Designing an antibody against the LcnC peptidase domain

The target is the Peptidase C39 domain of lactococcin-A transport/processing ATP-binding protein LcnC, from Lactococcus lactis subsp. lactis.

Target sequence: QVDEMDCGCAALSMILKSYGTEKSLASLRLLAGTTIEGTSALGIKKAAEILEFSVQALRTDASLFEMKNAPYPFIAHVIKDQKYPHYYVITGANKNSVFIADPDPTIKMTKLSKEAFLSEWTGISLFL

Starting antibody Fv, with VH and VL each numbered sequentially: VH: EVTLKESGPALVKPTQTLTLTCTFSGFSEPFSVVGAGWIRQPPGKALEWLANIGYKDKKNYNPSLKNRLTISKDTSKNQVVLTMTNMDPVDTATYYCARMRPPTIEVWGQGTMVTVSS VL: DIQMTQSPSSLSASVGDRVTITCLASEDIRNLLAWYQQKPGKAPKLLIYATDFLESGVPSRFSGSGSGTDYTLTISSLQPEDFATYYCQQSVDGVVTFGGGTKVEIK

Backbone model:
Amino acid sequence: QVDEMDCGCAALSMILKSYGTEKSLASLRLLAGTTIEGTSALGIKKAAEILEFSVQALRTDASLFEMKNAPYPFIAHVIKDQKYPHYYVITGANKNSVFIADPDPTIKMTKLSKEAFLSEWTGISLFL
Amino acid sequence: EVTLKESGPALVKPTQTLTLTCTFSGFSEPFSVVGAGWIRQPPGKALEWLANIGYKDKKNYNPSLKNRLTISKDTSKNQVVLTMTNMDPVDTATYYCARMRPPTIEVWGQGTMVTVSS
Amino acid sequence: DIQMTQSPSSLSASVGDRVTITCLASEDIRNLLAWYQQKPGKAPKLLIYATDFLESGVPSRFSGSGSGTDYTLTISSLQPEDFATYYCQQSVDGVVTFGGGTKVEIK
């Protein structure tokens, strides 16, 4: 179901579902301006705002994971293998690891070492 | 707040090796994950990337200068070091240290002017 | 090597003008494109990254767009503080290439 051009909209869909909002991926692609080359972080923010969610798009650093009330879940923009933009839903973290719900259905829920995540993370995150 | 401080000679003679050091502070990640790089700018000219180094000591070099450049990290001092061999007057430029977080150059140092002349 | 062709190399404009700067990549850079502003004697400052994401504190009159090989920076209504040199930058596979720069001057 989810391919690389849909990962941003799939990540958004996952979070919207947790708030009781269900929208088809096709609807989300139209709202976000998804192209054959994927969905930009700005596009995801605009789609959520059209659906009447308050969205903060911020570039942050690892201090986010040291916050007492860290804002899970959130969408993180990453670059896999230094070439492939992708989005993860971040569901939590502990001292050494970041917990991820990957929109790719073959991966689903996983964890990365904190260092591996930080090496891929652009710092762009979307908080609903 | 991440800050970067370049240090090194302001004047180098032709054929000498330039060594520039960048000291990082204010970062919240382990230094092993911190990406860093060097960019230069000759007076009145465009920016030119030289090298970067990142996670697991992954290094990339400007292909046209690759045989003259070496970049390394010293994790005990939070420093990134660039060496550039066989300096020539055309290498006169401001040299910037940078914190790099793909796909961007996130933080720039103030730059250090290096003049190459006899 | 990915080459970045930036145009124009310079332009003159008045306060309030809409300004458009273009970068063409020699191959697909997968939206891994950033824009920087540089004022004389200063280090460059990040404006936009990942094609269209504004860095914190950058005014909304700045916007980015594009995909594949064609990318654009737009300033919707030029302000006095926007007279500077602008650079695009790609970073596919960790190799960095800058455009040649666009100097924006007051008319």

All structures and binding outcomes here are computed predictions, not measurements.

1. Problem: What does VH p.Arg101Asn do to the starting design? Solution: It comes out far behind in the prediction. In CDR-H3, Arg101 hydrogen-bonds to the backbone of target Thr60 and rests against target Trp121, Thr122 and Gly123. Asparagine is probably too short to replace it, although the variant cannot be placed reliably on the target. The starting design remains the current lead.

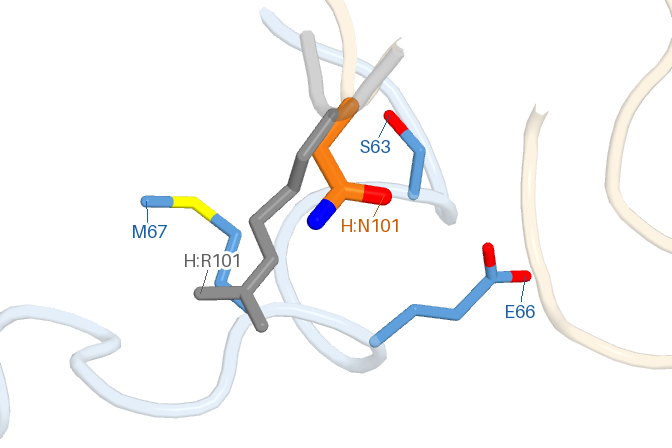
VH p.Arg101Asn with the old binder overlaid on the new pose, showing the old side chain in gray, the new in orange, and target Ser63, Glu66 and Met67 in blue. Throughout, dashed lines are the polar contacts of just the one model drawn; a bond that most other predictions lack is treated as absent in the text.

2. Problem: How does VL p.Arg30Lys fare in CDR-L1? Solution: It is predicted to be tolerated, without displacing the current lead. Arginine lies against target Tyr84 and Pro85; lysine keeps Pro85 and forms a salt bridge with target Asp3. That gain may offset losses elsewhere, including the hydrogen bond from VH Ser32 to target Glu115.

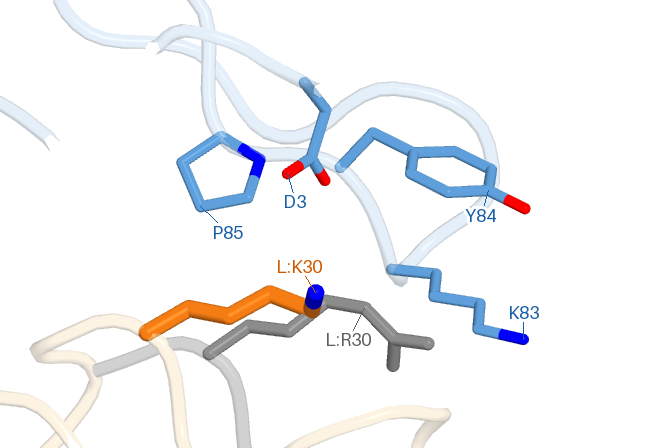
VL p.Arg30Lys with target Asp3, Lys83, Tyr84 and Pro85.

3. Problem: What follows from VH p.Arg101Ile? Solution: The prediction puts it far behind the current lead, which stays. No dependable pose emerges. Isoleucine's branched hydrocarbon side chain cannot reproduce arginine's hydrogen bond to the target backbone, and hydrophobicity alone seems a poor substitute for its reach.

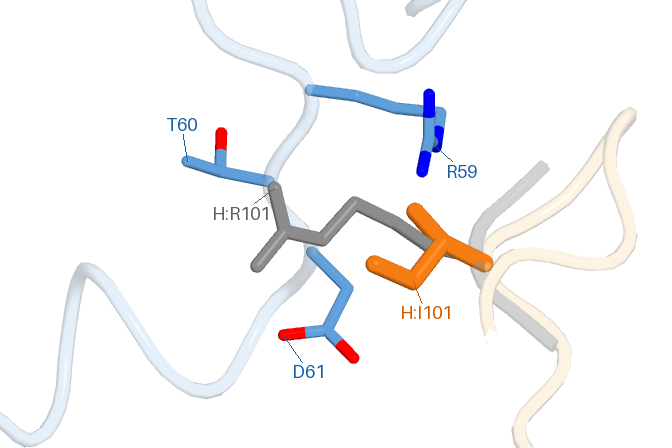
VH p.Arg101Ile, with the old binder overlaid on the new pose, and target Arg59, Thr60 and Asp61.

4. Problem: What is the effect of VH p.Pro102Ala in CDR-H3? Solution: This variant comes out ahead in the prediction and becomes the current lead. Proline only grazes target Ile79 and Thr122, and alanine makes similarly faint contact with these and target Trp121. The contacts do not explain the gain; removing proline's ring may let the loop settle more comfortably.

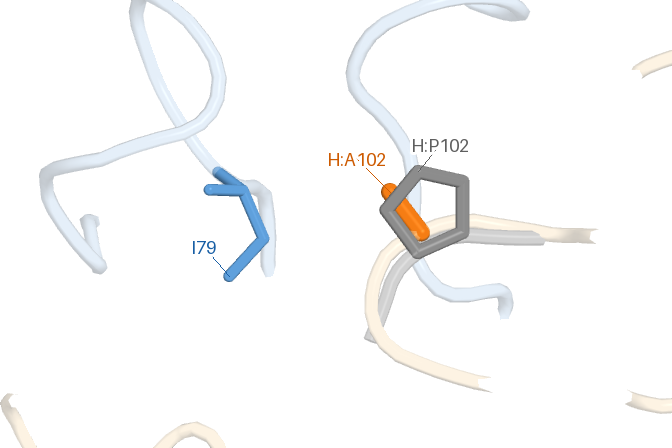
VH p.Pro102Ala beside target Ile79.

5. Problem: Where does VH p.Glu106Gly leave the design? Solution: It falls behind in the prediction and is dropped. This CDR-H3 glutamate both lies against target Arg59 and forms a salt bridge with it, whereas glycine hardly reaches it. Lost side-chain packing, perhaps with a looser loop, could account for the cost.

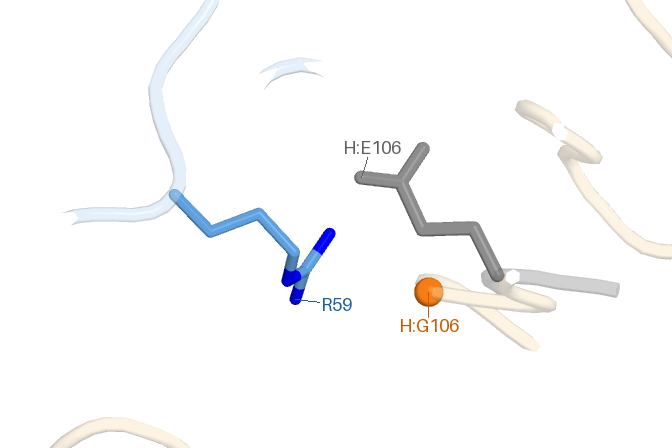
VH p.Glu106Gly beside target Arg59.

6. Problem: How does VH p.Val33Ala compare with the current lead? Solution: It is predicted to be damaging and is not kept. In CDR-H1, valine contacts target Glu115 and Leu118, but alanine reaches only Glu115. Valine's extra methyl groups probably matter because they cover the hydrophobic leucine.

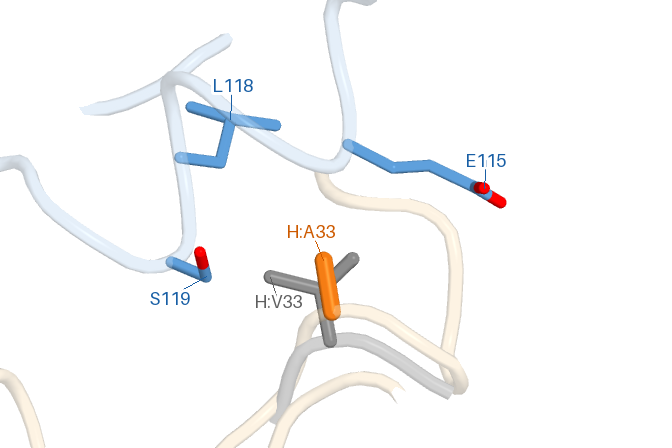
VH p.Val33Ala with target Glu115, Leu118 and Ser119.

7. Problem: What happens with VL p.Asp28His/p.Phe53Leu? Solution: The pair comes out about level in the prediction, so the current lead stands. In CDR-L1, histidine replaces a like-charge approach to target Glu37 with a hydrogen bond. In CDR-L2, leucine keeps target Ile124 but trades target Ala57 and Leu58 for Leu42. A gain and a loss may cancel, or both mutations may be neutral.

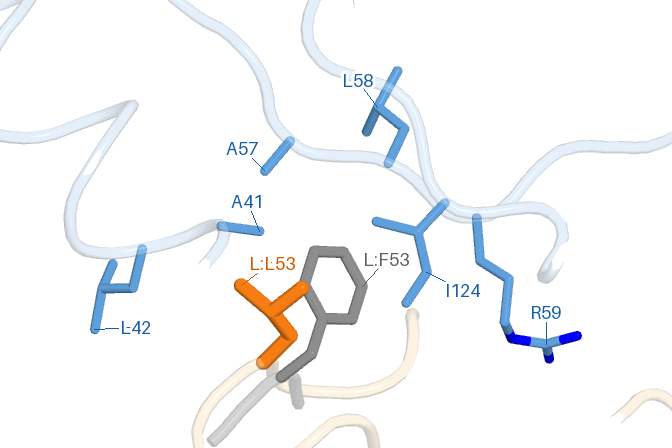
VL p.Phe53Leu with target Leu42, Ala57, Leu58 and Ile124.

8. Problem: How does VH p.Arg101Gln perform? Solution: It is predicted to be severely damaging and is set aside. Glutamine still contacts target Thr122, and hydrogen-bonds to the backbone of target Leu118 and Trp121 instead of Thr60. Backbone bonding alone is apparently insufficient. Together with asparagine and isoleucine, this suggests a need for arginine's length, charge or broad guanidinium group.

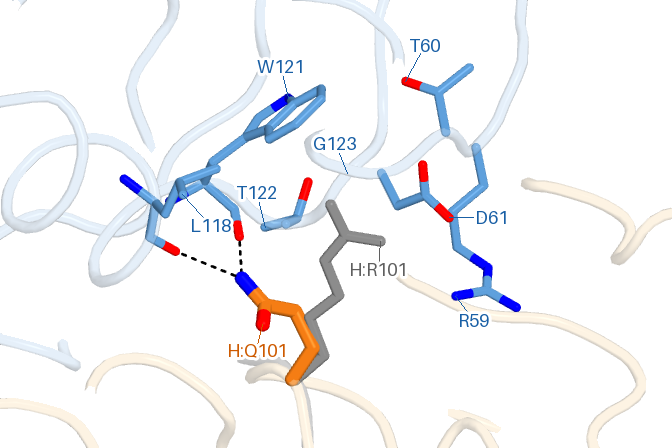
VH p.Arg101Gln with target Thr60, Leu118, Trp121 and Thr122.

9. Problem: What comes of VH p.Pro30Tyr/VL p.Asp93Tyr? Solution: In the prediction it trails far behind, and neither mutation is kept. VH position 30 only skims the target with either residue. In CDR-L3, the backbone hydrogen bond from position 93 moves from target Gln82 to Lys83, and its packing from target Lys83 to Tyr84. VH Glu29 and Val33 both lose target Leu118, suggesting a wider shift that either tyrosine could cause.

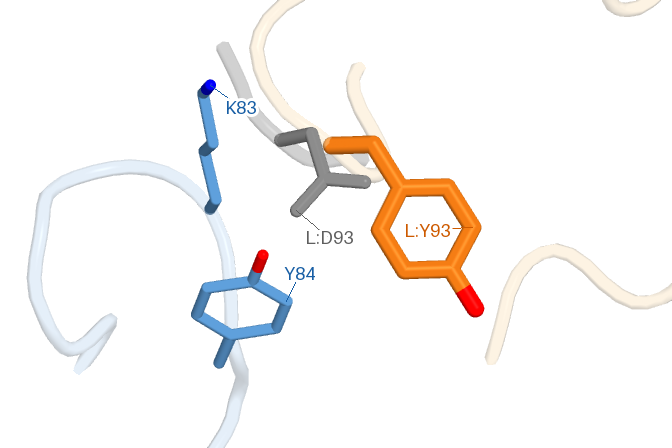
VL p.Asp93Tyr, with the old binder overlaid on the new pose, and target Lys83 and Tyr84.

10. Problem: What does VH p.Glu106Leu do? Solution: It edges slightly ahead in the prediction and becomes the current lead. Leucine gives up the salt bridge but still rests against target Arg59. Meanwhile VH Arg101 leaves that like charge and switches its hydrogen bond from the backbone of target Thr60 to that of Leu118. Given the glycine result, bulk seems more useful than charge at VH position 106.

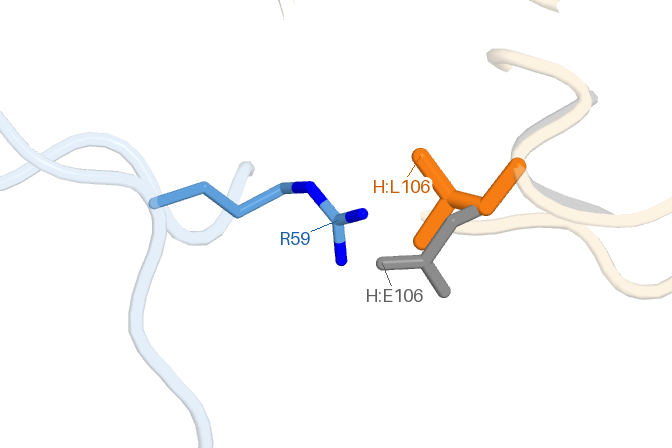
VH p.Glu106Leu beside target Arg59.

11. Problem: How does VL p.Leu32Met/p.Phe53Val fare? Solution: The combination is predicted to be damaging, leaving the current lead in place. Methionine in CDR-L1 preserves leucine's contacts with target Ile79 and Pro85. Valine, however, only brushes target Ala41 and Ile124, where phenylalanine covers target Ala57, Leu58 and Ile124. Uncovering these hydrophobic strand residues is the likelier cause, though it is not isolated.

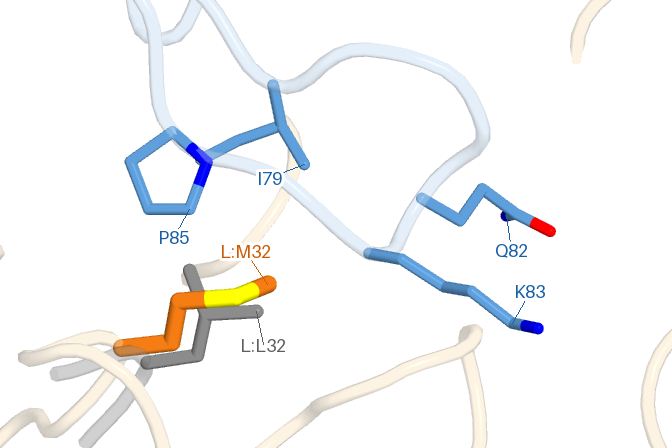
VL p.Leu32Met with target Ile79, Gln82, Lys83 and Pro85.

12. Problem: What results from VH p.Tyr55His/VL p.Ala50Tyr? Solution: This variant lands far behind in the prediction and is discarded. In CDR-H2, the smaller histidine keeps target Glu115 and Ser119 but loses Ala116. In CDR-L2, tyrosine presses against target His77 and Pro85, where alanine makes little contact. Reduced helix coverage, crowding by the new ring, or both may be responsible.

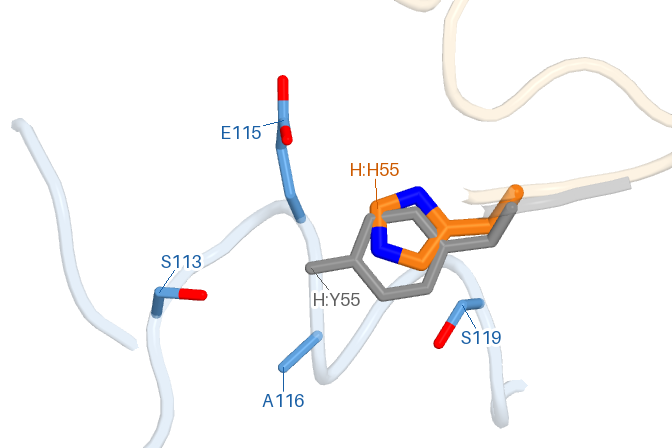
VH p.Tyr55His with target Ser113, Glu115, Ala116 and Ser119.

13. Problem: What is the effect of VH p.Glu29Met in CDR-H1? Solution: A large loss is predicted, so the current lead holds. Glutamate hydrogen-bonds to the backbone of target Ala62 and nestles against that residue and target Leu118. Methionine scarcely meets either. The carboxylate may hold the side chain in place in a way that a nonpolar one cannot.

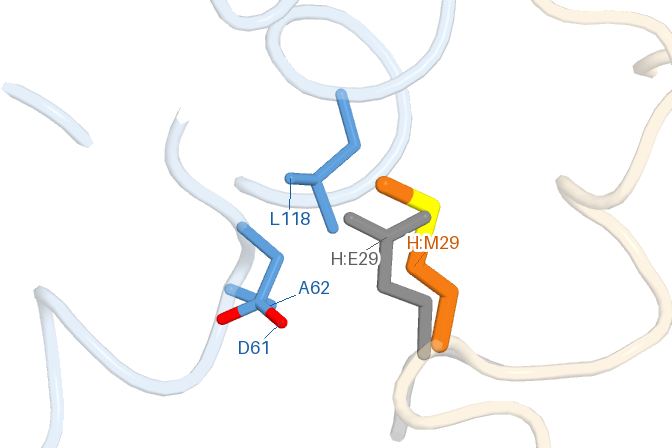
VH p.Glu29Met with target Asp61, Ala62 and Leu118.

14. Problem: Where does VH p.Ser28Gly/p.Asn60Gln stand? Solution: It comes out far behind in the prediction and is not carried forward. Serine in CDR-H1 grazes target Asp61, while glycine gains a backbone hydrogen bond with target Ser63. Position 60 in CDR-H2 stays marginal to target Gln82. VH Glu29 loses its bond to target Ala62 and its contact with Leu118, perhaps through added loop flexibility, but the two mutations cannot be separated.

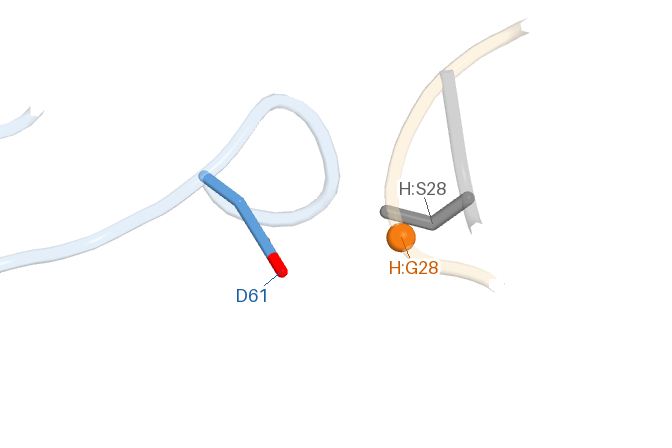
VH p.Ser28Gly beside target Asp61.

15. Problem: What happens with VL p.Glu55Asp/p.Val92Tyr? Solution: The pair is predicted to be advantageous, and both mutations enter the current lead. Aspartate in CDR-L2 retains the salt bridge to target Arg59. In CDR-L3, tyrosine lies against target Lys83, which valine hardly reaches. An aromatic ring suits lysine's long hydrocarbon stem, though either mutation could supply the gain.

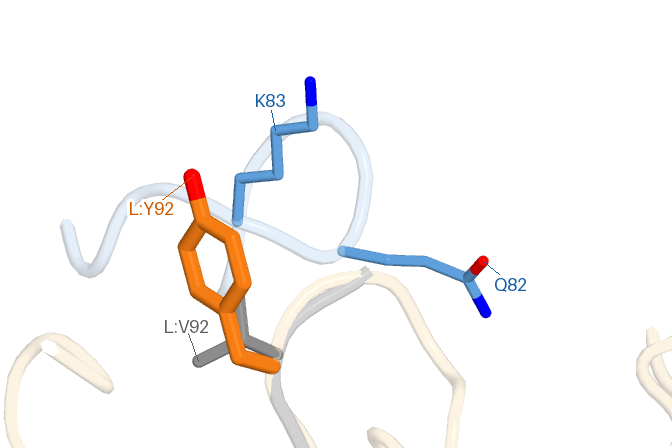
VL p.Val92Tyr with target Gln82 and Lys83.

16. Problem: How does VH p.Ser28His compare? Solution: The prediction is essentially unchanged, and so serine stays. In the current lead it hydrogen-bonds to target Asp61, whereas histidine leans on target Ser63. One modest contact appears to replace another.

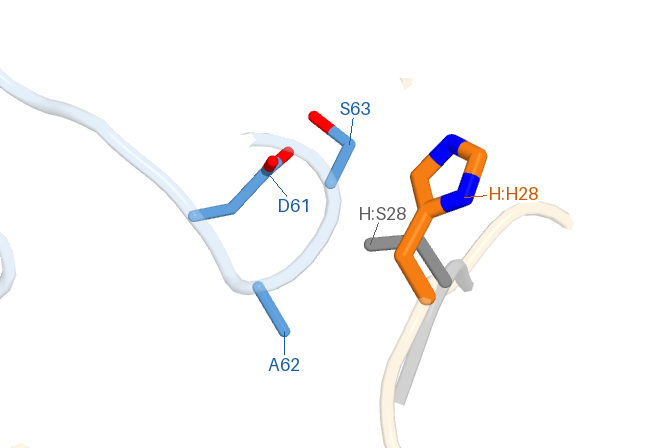
VH p.Ser28His with target Asp61, Ala62 and Ser63.

17. Problem: What follows from VH p.Ala102Gly/VL p.Tyr92Leu? Solution: The variant comes out behind in the prediction and is dropped. In the current lead, VH Ala102 sits against target Ile79 and Thr122; glycine makes no consistent contact. VL Leu92, like tyrosine, still meets target Lys83. The missing methyl group is a plausible cause, although losing the aromatic ring may also count.

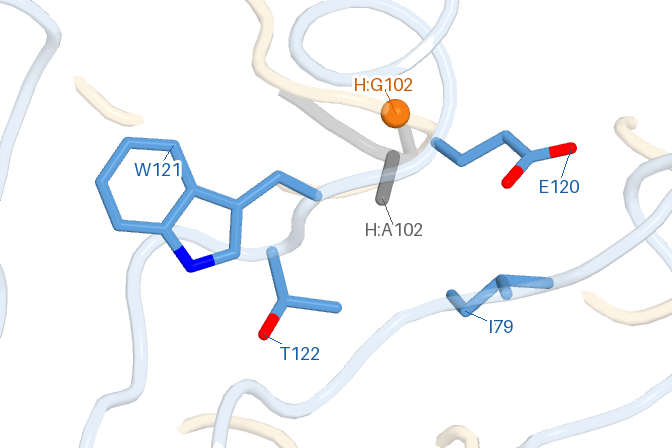
VH p.Ala102Gly with target Ile79, Glu120, Trp121 and Thr122.

18. Problem: How does VH p.Gly54Phe/VL p.Leu32Met perform? Solution: Predicted to be slightly advantageous, it becomes the current lead. Phenylalanine in CDR-H2 just brushes target Gln82, where glycine has no lasting contact, and methionine keeps leucine's contacts with target Ile79 and Lys83. The benefit may be indirect: VH Tyr55 gains a hydrogen bond to target Glu115, and framework VL Tyr49 gains packing against target Arg59 and Thr122. Neither mutation can take sole credit.

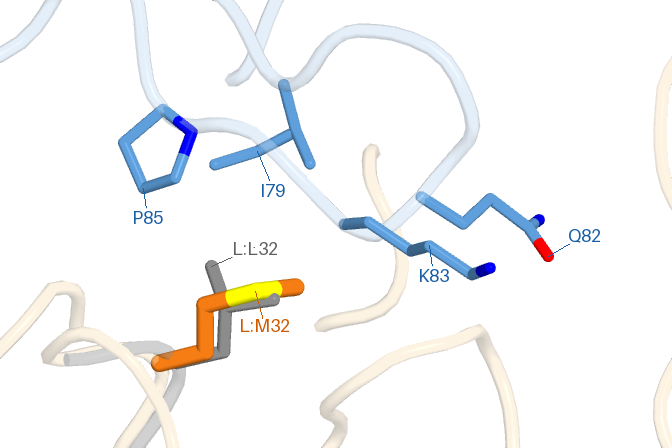
VL p.Leu32Met with target Ile79, Gln82, Lys83 and Pro85.

The best design overall is variant 18, carrying VH p.Gly54Phe/p.Pro102Ala/p.Glu106Leu and VL p.Leu32Met/p.Glu55Asp/p.Val92Tyr. It comes out far ahead of the start in the prediction, with a confidently modelled interface.

Final sequence: VH: EVTLKESGPALVKPTQTLTLTCTFSGFSEPFSVVGAGWIRQPPGKALEWLANIFYKDKKNYNPSLKNRLTISKDTSKNQVVLTMTNMDPVDTATYYCARMRAPTILVWGQGTMVTVSS VL: DIQMTQSPSSLSASVGDRVTITCLASEDIRNMLAWYQQKPGKAPKLLIYATDFLDSGVPSRFSGSGSGTDYTLTISSLQPEDFATYYCQQSYDGVVTFGGGTKVEIK

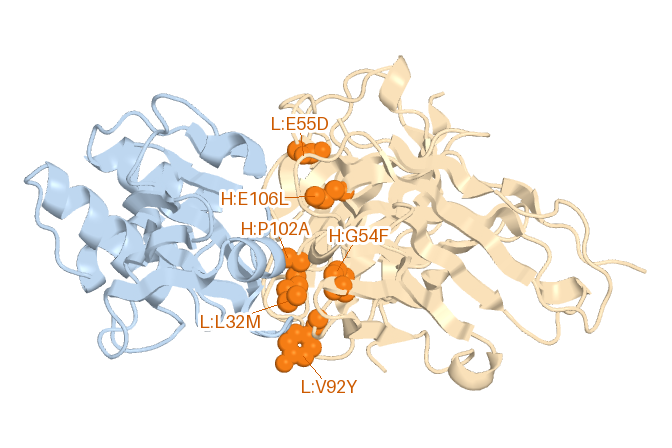
The whole final complex, with the target in pale blue, the binder in pale orange, and side chains that differ from the start as orange spheres.

What does this target want from a binder? In CDR-H3, the predictions favor arginine at VH 101, reaching the target backbone and lying against target Trp121 and Thr122. They prefer alanine to proline at VH 102, beside target Ile79. At VH 106 they favor enough bulk to meet target Arg59, with leucine slightly ahead of glutamate, while an acidic residue at VL 55 supplies the salt bridge.

Along the target helices, the favored arrangement has VH Glu29 against target Ala62 and Leu118, hydrophobic VH Val33 also covering that leucine, and aromatic VH Tyr55 against target Glu115 and Ser119. The predictions also favor a large hydrophobic residue at VL 53 over target Ile124, and leucine or methionine at VL 32 against target Ile79. VL Tyr92 and Asp93 meet target Lys83 in the best design. The evidence for these VL positions, and for VH 55, comes from paired mutations and is less certain.

The predictions argue against replacing VH Arg101, putting methionine at VH 29, or trimming VH 33 to alanine or VH 106 to glycine. Paired variants also cast doubt on glycine at VH 28 or 102, valine at VL 53, histidine at VH 55, and tyrosine at VH 30, VL 50 or VL 93. Several of the largest predicted losses share a broken contact between VH Glu29 and target Leu118, so any new contact should be weighed against what it displaces.